Scientist: A tyrosine on a target helix stands out at this site, with a ring to pack against and a hydroxyl for hydrogen bonding. The target is mitochondrial ribosome-recycling factor from Meliponini, possibly one domain of it, and the binder is a 77-residue minibinder.

Target: MMSQFDGAIEKYKDEMIKNLAVRTRVGAIEELPITFEDEEHNLEELVEINRKSNMVILDASAFPQIIPNIVEAMSKSHMNLNPQQDGTTIYIPVPKVTKEHREFLAKTAKQYFVKCKDLVGNIRNEHIRILKKQEGISKDLMFKAENYISAIQKQYVNEAEQLLKAKQKELLGES

Starting binder: SDYELFLEMMIEVLEHNKKKVKDPKVKKEADDLIKEIKRAKKEGEPNPKVPQELLEKFLKMAEKLQKAIEEEKKKKQ

Colleague: That is the target's Tyr148. Every structure and outcome here is computed, without experimental confirmation.

Scientist: How do Leu5→Lys and Met9→Gly, in the binder's first helix, affect recognition?

Colleague: Predicted recognition is essentially the same, so the starting design stays. Leu5 only grazes the target, and lysine makes no lasting contact. Glycine gives up Met9's packing against the target's Leu131 and Ile137, though the binder's Phe6 now reaches target Leu141, perhaps compensating.

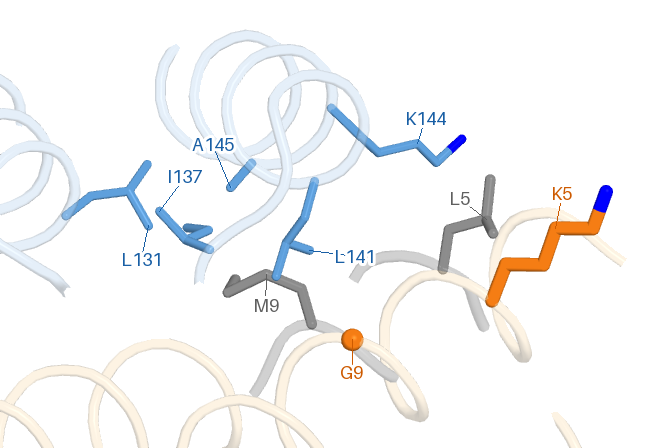
Met9→Gly and Leu5→Lys near target Leu131, Ile137 and Leu141, with old side chains gray, new ones orange and target residues blue. The close-ups each come from a single predicted structure, whose polar contacts are dashed; the text counts only contacts that most of the models share.

Scientist: Is the effect of Tyr3→Asp with Glu56→Leu positive, negative or null?

Colleague: Strongly negative for predicted affinity. Tyr3 only brushes the target's Tyr148, while Glu56, in the third helix, lies against target Ser3 and Gln4 and hydrogen-bonds to Gln4's backbone. Leucine's side chain cannot hydrogen-bond, but the variant has no reliable pose, and either mutation could be responsible.

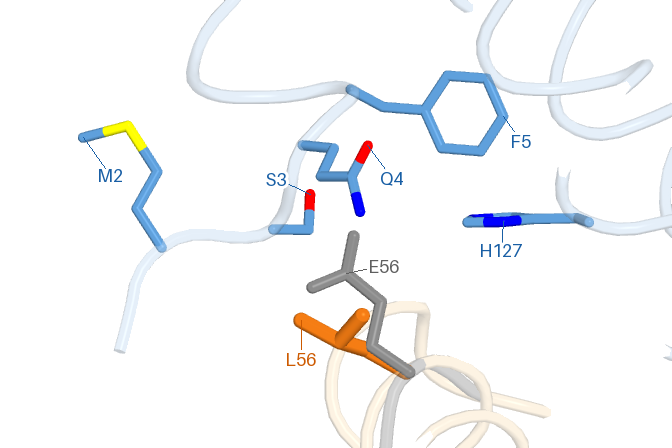
Glu56→Leu laid onto the earlier pose, near target Ser3, Gln4 and His127.

Scientist: Does Glu45→Arg with Leu59→Pro enhance binding?

Colleague: No, predicted binding drops sharply. Glu45, in a loop, hydrogen-bonds to the target's Tyr148, and Leu59 rests on target His127 and Ile130. The variant's placement is uncertain. Charge reversal could disrupt the hydrogen bond, and proline could kink the third helix.

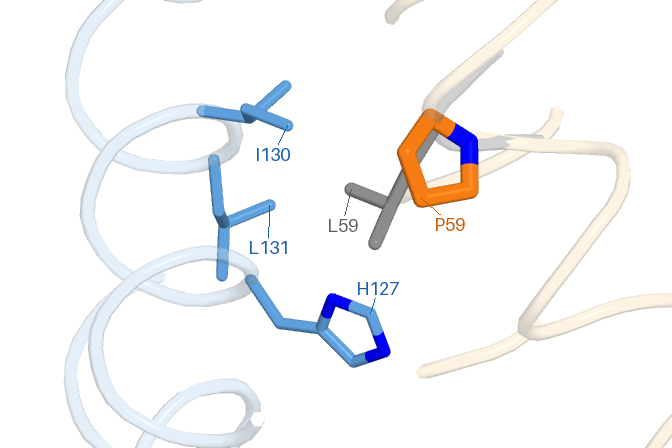
Leu59→Pro laid onto the earlier pose, near target His127, Ile130 and Leu131.

Scientist: Does Phe6→Leu with Glu56→Asn damage the interface?

Colleague: Yes, binding is expected to suffer badly, with no dependable pose. Phe6 normally covers the target's Ala145, Tyr148 and Ile149. Leucine offers less surface, and asparagine is shorter than glutamate and uncharged, so both positions may lose their grip.

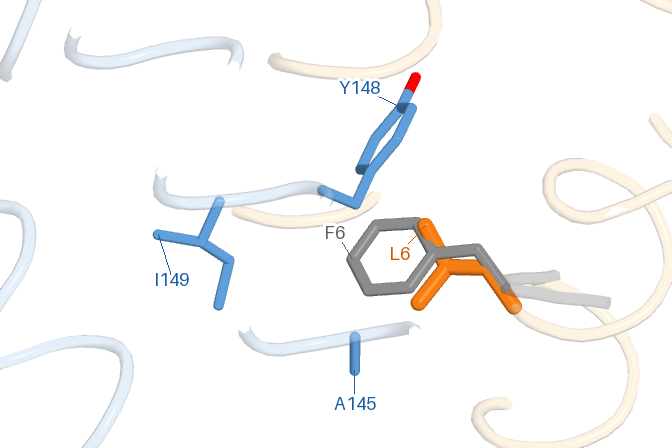
Phe6→Leu beside target Ala145, Tyr148 and Ile149.

Scientist: What do Leu59→Thr and Ile69→Arg do to recognition?

Colleague: Predicted recognition improves, making this the best design so far. Threonine keeps leucine's packing on the target's His127 and Ile130 and adds a hydrogen bond to His127. Ile69 makes no stable contact, whereas arginine forms a salt bridge with target Glu135. Either could help, and both carry forward.

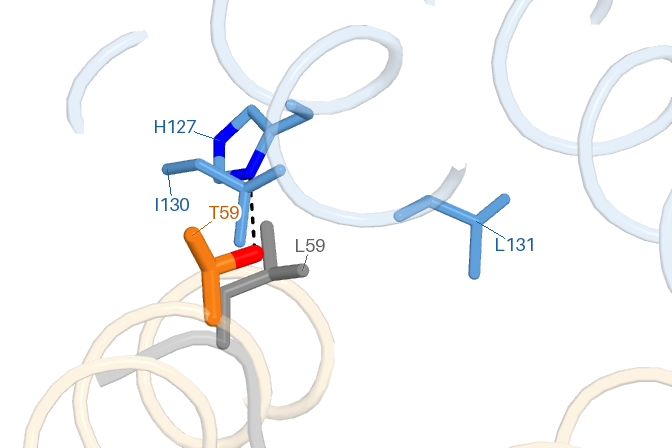
Leu59→Thr beside target His127, Ile130 and Leu131.

Scientist: Which way does affinity move with Phe6→Met and Glu56→Asp?

Colleague: Steeply down in the prediction, and the pose becomes unreliable. Methionine removes the ring lying against the target's Tyr148. Aspartate keeps the charge but may be too short to reach the backbone of target Gln4.

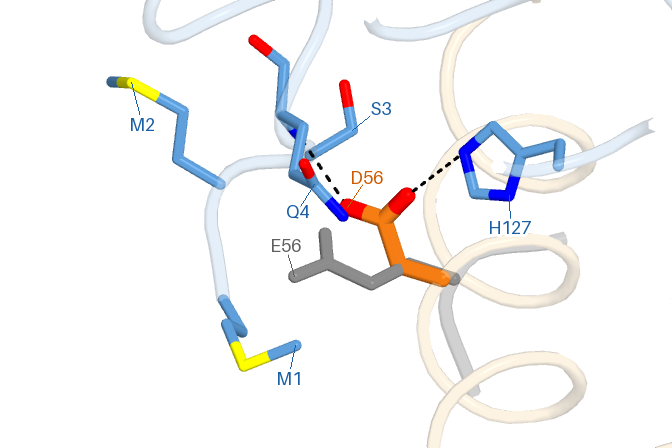
Glu56→Asp near target Met1, Ser3 and Gln4.

Scientist: Does Gln52→Ala enhance binding?

Colleague: Yes, it enhances predicted binding and joins the best design so far. In the third helix, glutamine touches the target's Phe5, Ile152 and Tyr156, and alanine keeps only Tyr156. However, the binder's Phe6 and Pro51 now reach target Ile152, and Pro48 meets target Gln155. A smaller side chain may let the helices settle closer.

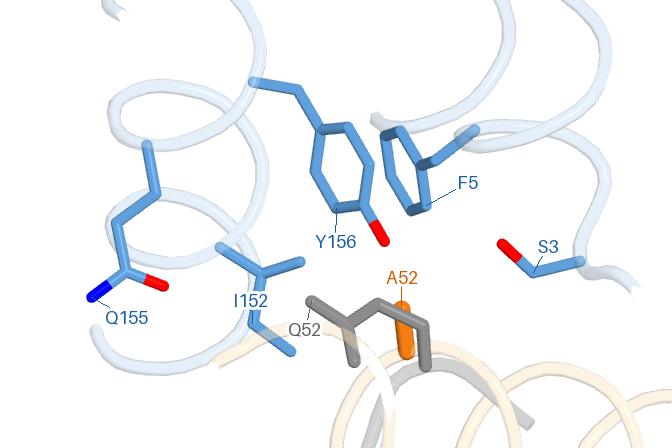
Gln52→Ala near target Phe5, Ile152 and Tyr156.

Scientist: Does Ala52→Leu harm the interface?

Colleague: Yes, predicted binding suffers greatly. Leucine regains the target's Phe5 and Ile152, but the neighboring contacts that came with alanine vanish. Its branched bulk probably props the surfaces apart, even though it is hydrophobic.

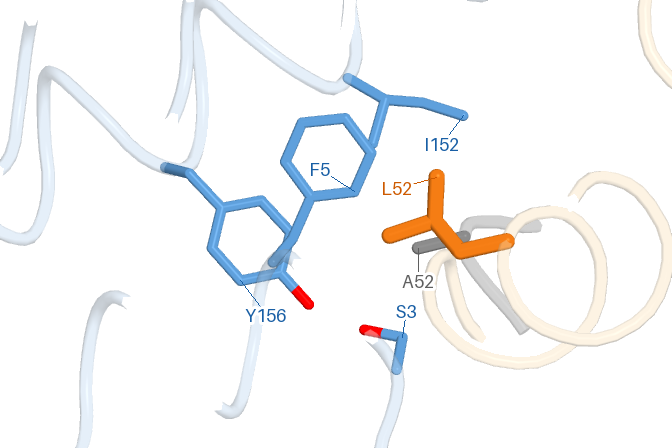
Ala52→Leu near target Phe5, Ile152 and Tyr156.

Scientist: How does recognition respond to Ala52→Thr with Ala62→Val?

Colleague: It looks essentially unchanged in the prediction, so both alanines stay. Threonine keeps the target's Tyr156, touches its Phe5 and hydrogen-bonds to its Ser3, while binder Phe6 and Pro48 lose their recently gained contacts. Valine, like alanine, only skims the surface near target Gln134. Gains and losses may cancel.

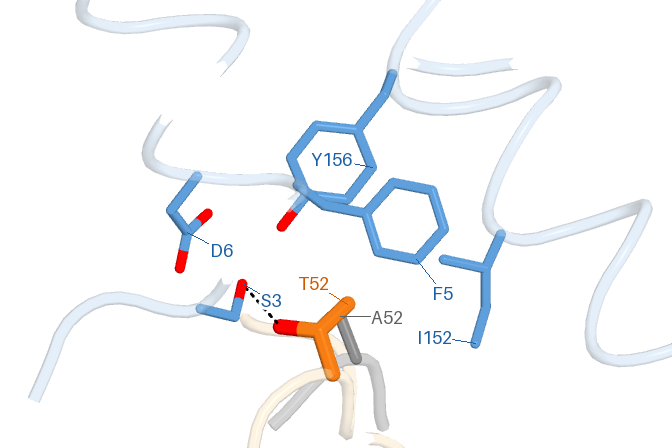
Ala52→Thr near target Ser3, Phe5 and Tyr156.

Scientist: Is Phe6→Met alone positive, negative or null?

Colleague: Negative for predicted affinity. Methionine retains the target's Tyr148 and Ile149 but loses Ala145 and Ile152, suggesting that a broad ring fills this patch better than a flexible chain. The earlier pairing with Glu56→Asp falls further, hinting that Glu56 matters too, although the background differs.

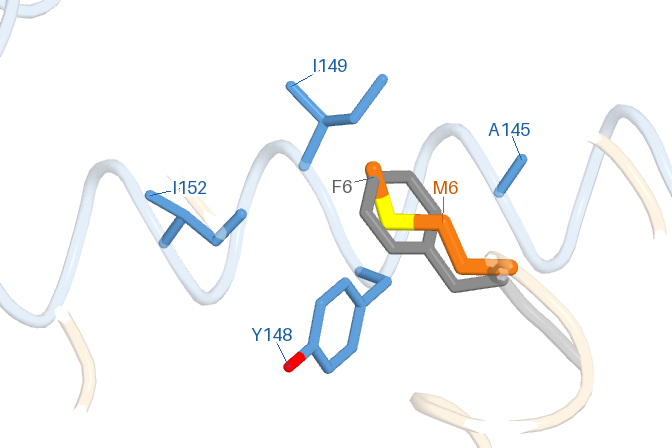
Phe6→Met beside target Ala145, Tyr148, Ile149 and Ile152.

Scientist: Does Phe58→Val strengthen binding?

Colleague: No, predicted binding is about the same, and Phe58 stays. Valine loses the ring's contact with the target's Leu131, but the binder's Met10 moves against that residue, possibly filling in.

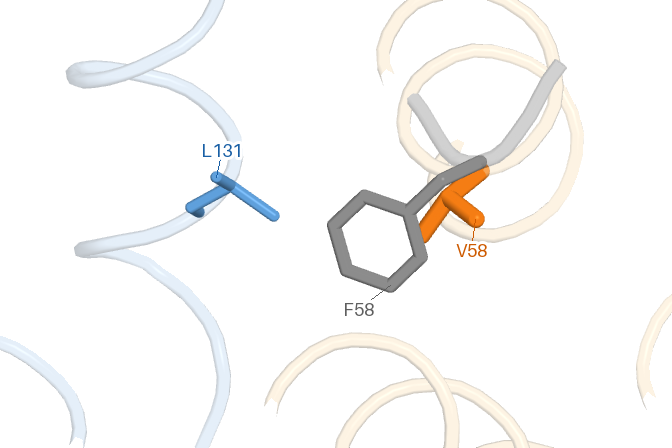
Phe58→Val near target Leu131.

Scientist: Does Met9→Phe damage the interface?

Colleague: No, binding is expected to hold, without a gain worth keeping. Phenylalanine preserves methionine's packing on the target's Leu131, Ile137, Leu141 and Ala145 and adds Met142, while binder His16 slips off target Glu135. Given the glycine variant, this position seems tolerant of size.

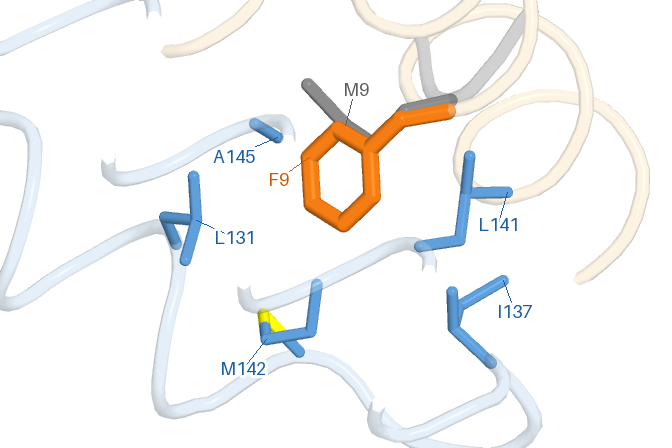
Met9→Phe among target Leu131, Ile137, Leu141, Met142 and Ala145.

Scientist: How do Glu12→Gly and Pro48→Val affect recognition?

Colleague: Predicted recognition improves, and both enter the best design so far. Glycine drops Glu12's contact with the target's Ile137. At the start of the third helix, proline touches only target Gln155, while valine also reaches Ile152 and Tyr156. That hydrophobic packing is a plausible cause, though neither mutation appears alone.

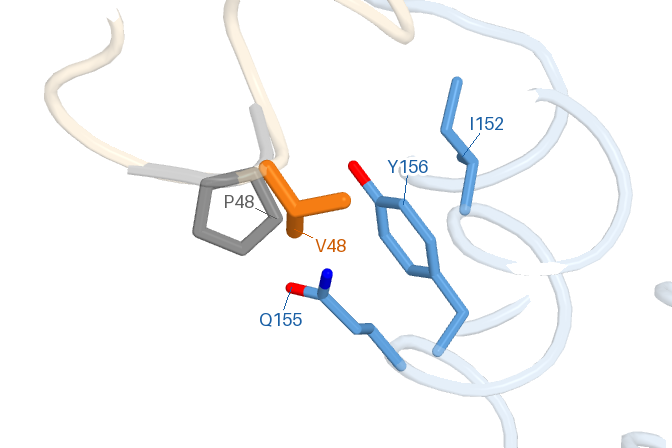
Pro48→Val beside target Ile152, Gln155 and Tyr156.

Scientist: What is the effect of Val48→Phe on affinity?

Colleague: Roughly null in the prediction, so valine stays. The ring keeps the target's Gln155 and Tyr156 but loses Ile152, and its extra bulk brings no evident benefit.

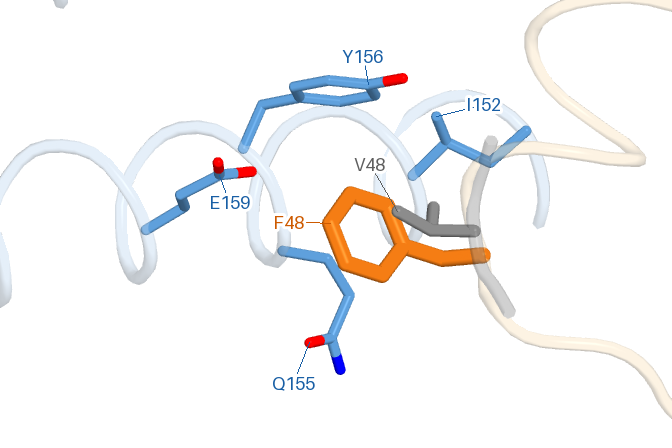
Val48→Phe near target Ile152, Gln155 and Tyr156.

Scientist: Does Lys57→Arg enhance binding?

Colleague: No, predicted binding is essentially unaltered, and lysine stays. Both long, positive side chains lie against the target's Met1, so they appear interchangeable here.

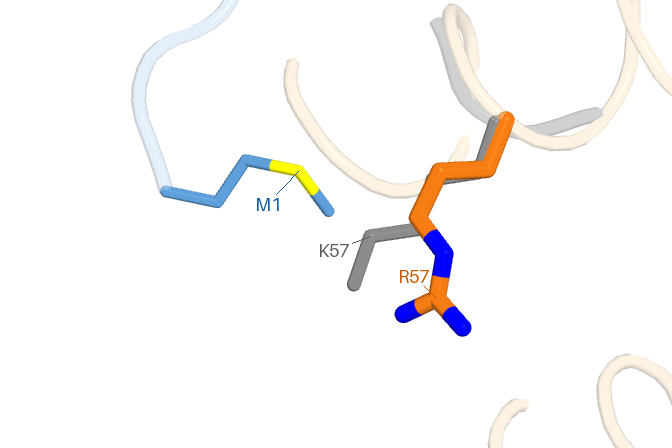
Lys57→Arg beside target Met1.

Scientist: Which design is best overall?

Colleague: The one carrying Glu12→Gly, Pro48→Val, Gln52→Ala, Leu59→Thr and Ile69→Arg. It is predicted to bind far better than the start, with a confidently modelled interface.

Final binder: SDYELFLEMMIGVLEHNKKKVKDPKVKKEADDLIKEIKRAKKEGEPNVKVPAELLEKFTKMAEKLQKAREEEKKKKQ

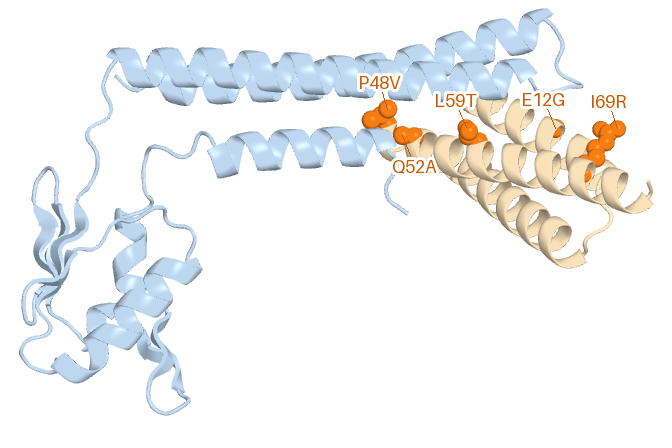
The final complex, with the target pale blue, the binder pale orange and side chains that differ from the start as orange spheres.

Scientist: What does this target want from a binder?

Colleague: The predictions favor an aromatic ring at binder position 6, against the target's Ala145, Tyr148 and Ile149, and a small side chain at 52, facing target Tyr156. With less certainty, because the mutations come in pairs, they favor a hydrophobic residue such as valine at 48, threonine at 59 to bond with target His127, and keeping Glu45 by target Tyr148 and Glu56 by target Gln4. Arg69's salt bridge is absent from the final model, so its value is unclear.

Binder positions 9, 57 and 58 appear more forgiving. The predictions argue against leucine at 52 and losing the ring at 6, and more tentatively against replacing Glu56 or putting proline at 59, inside the helix.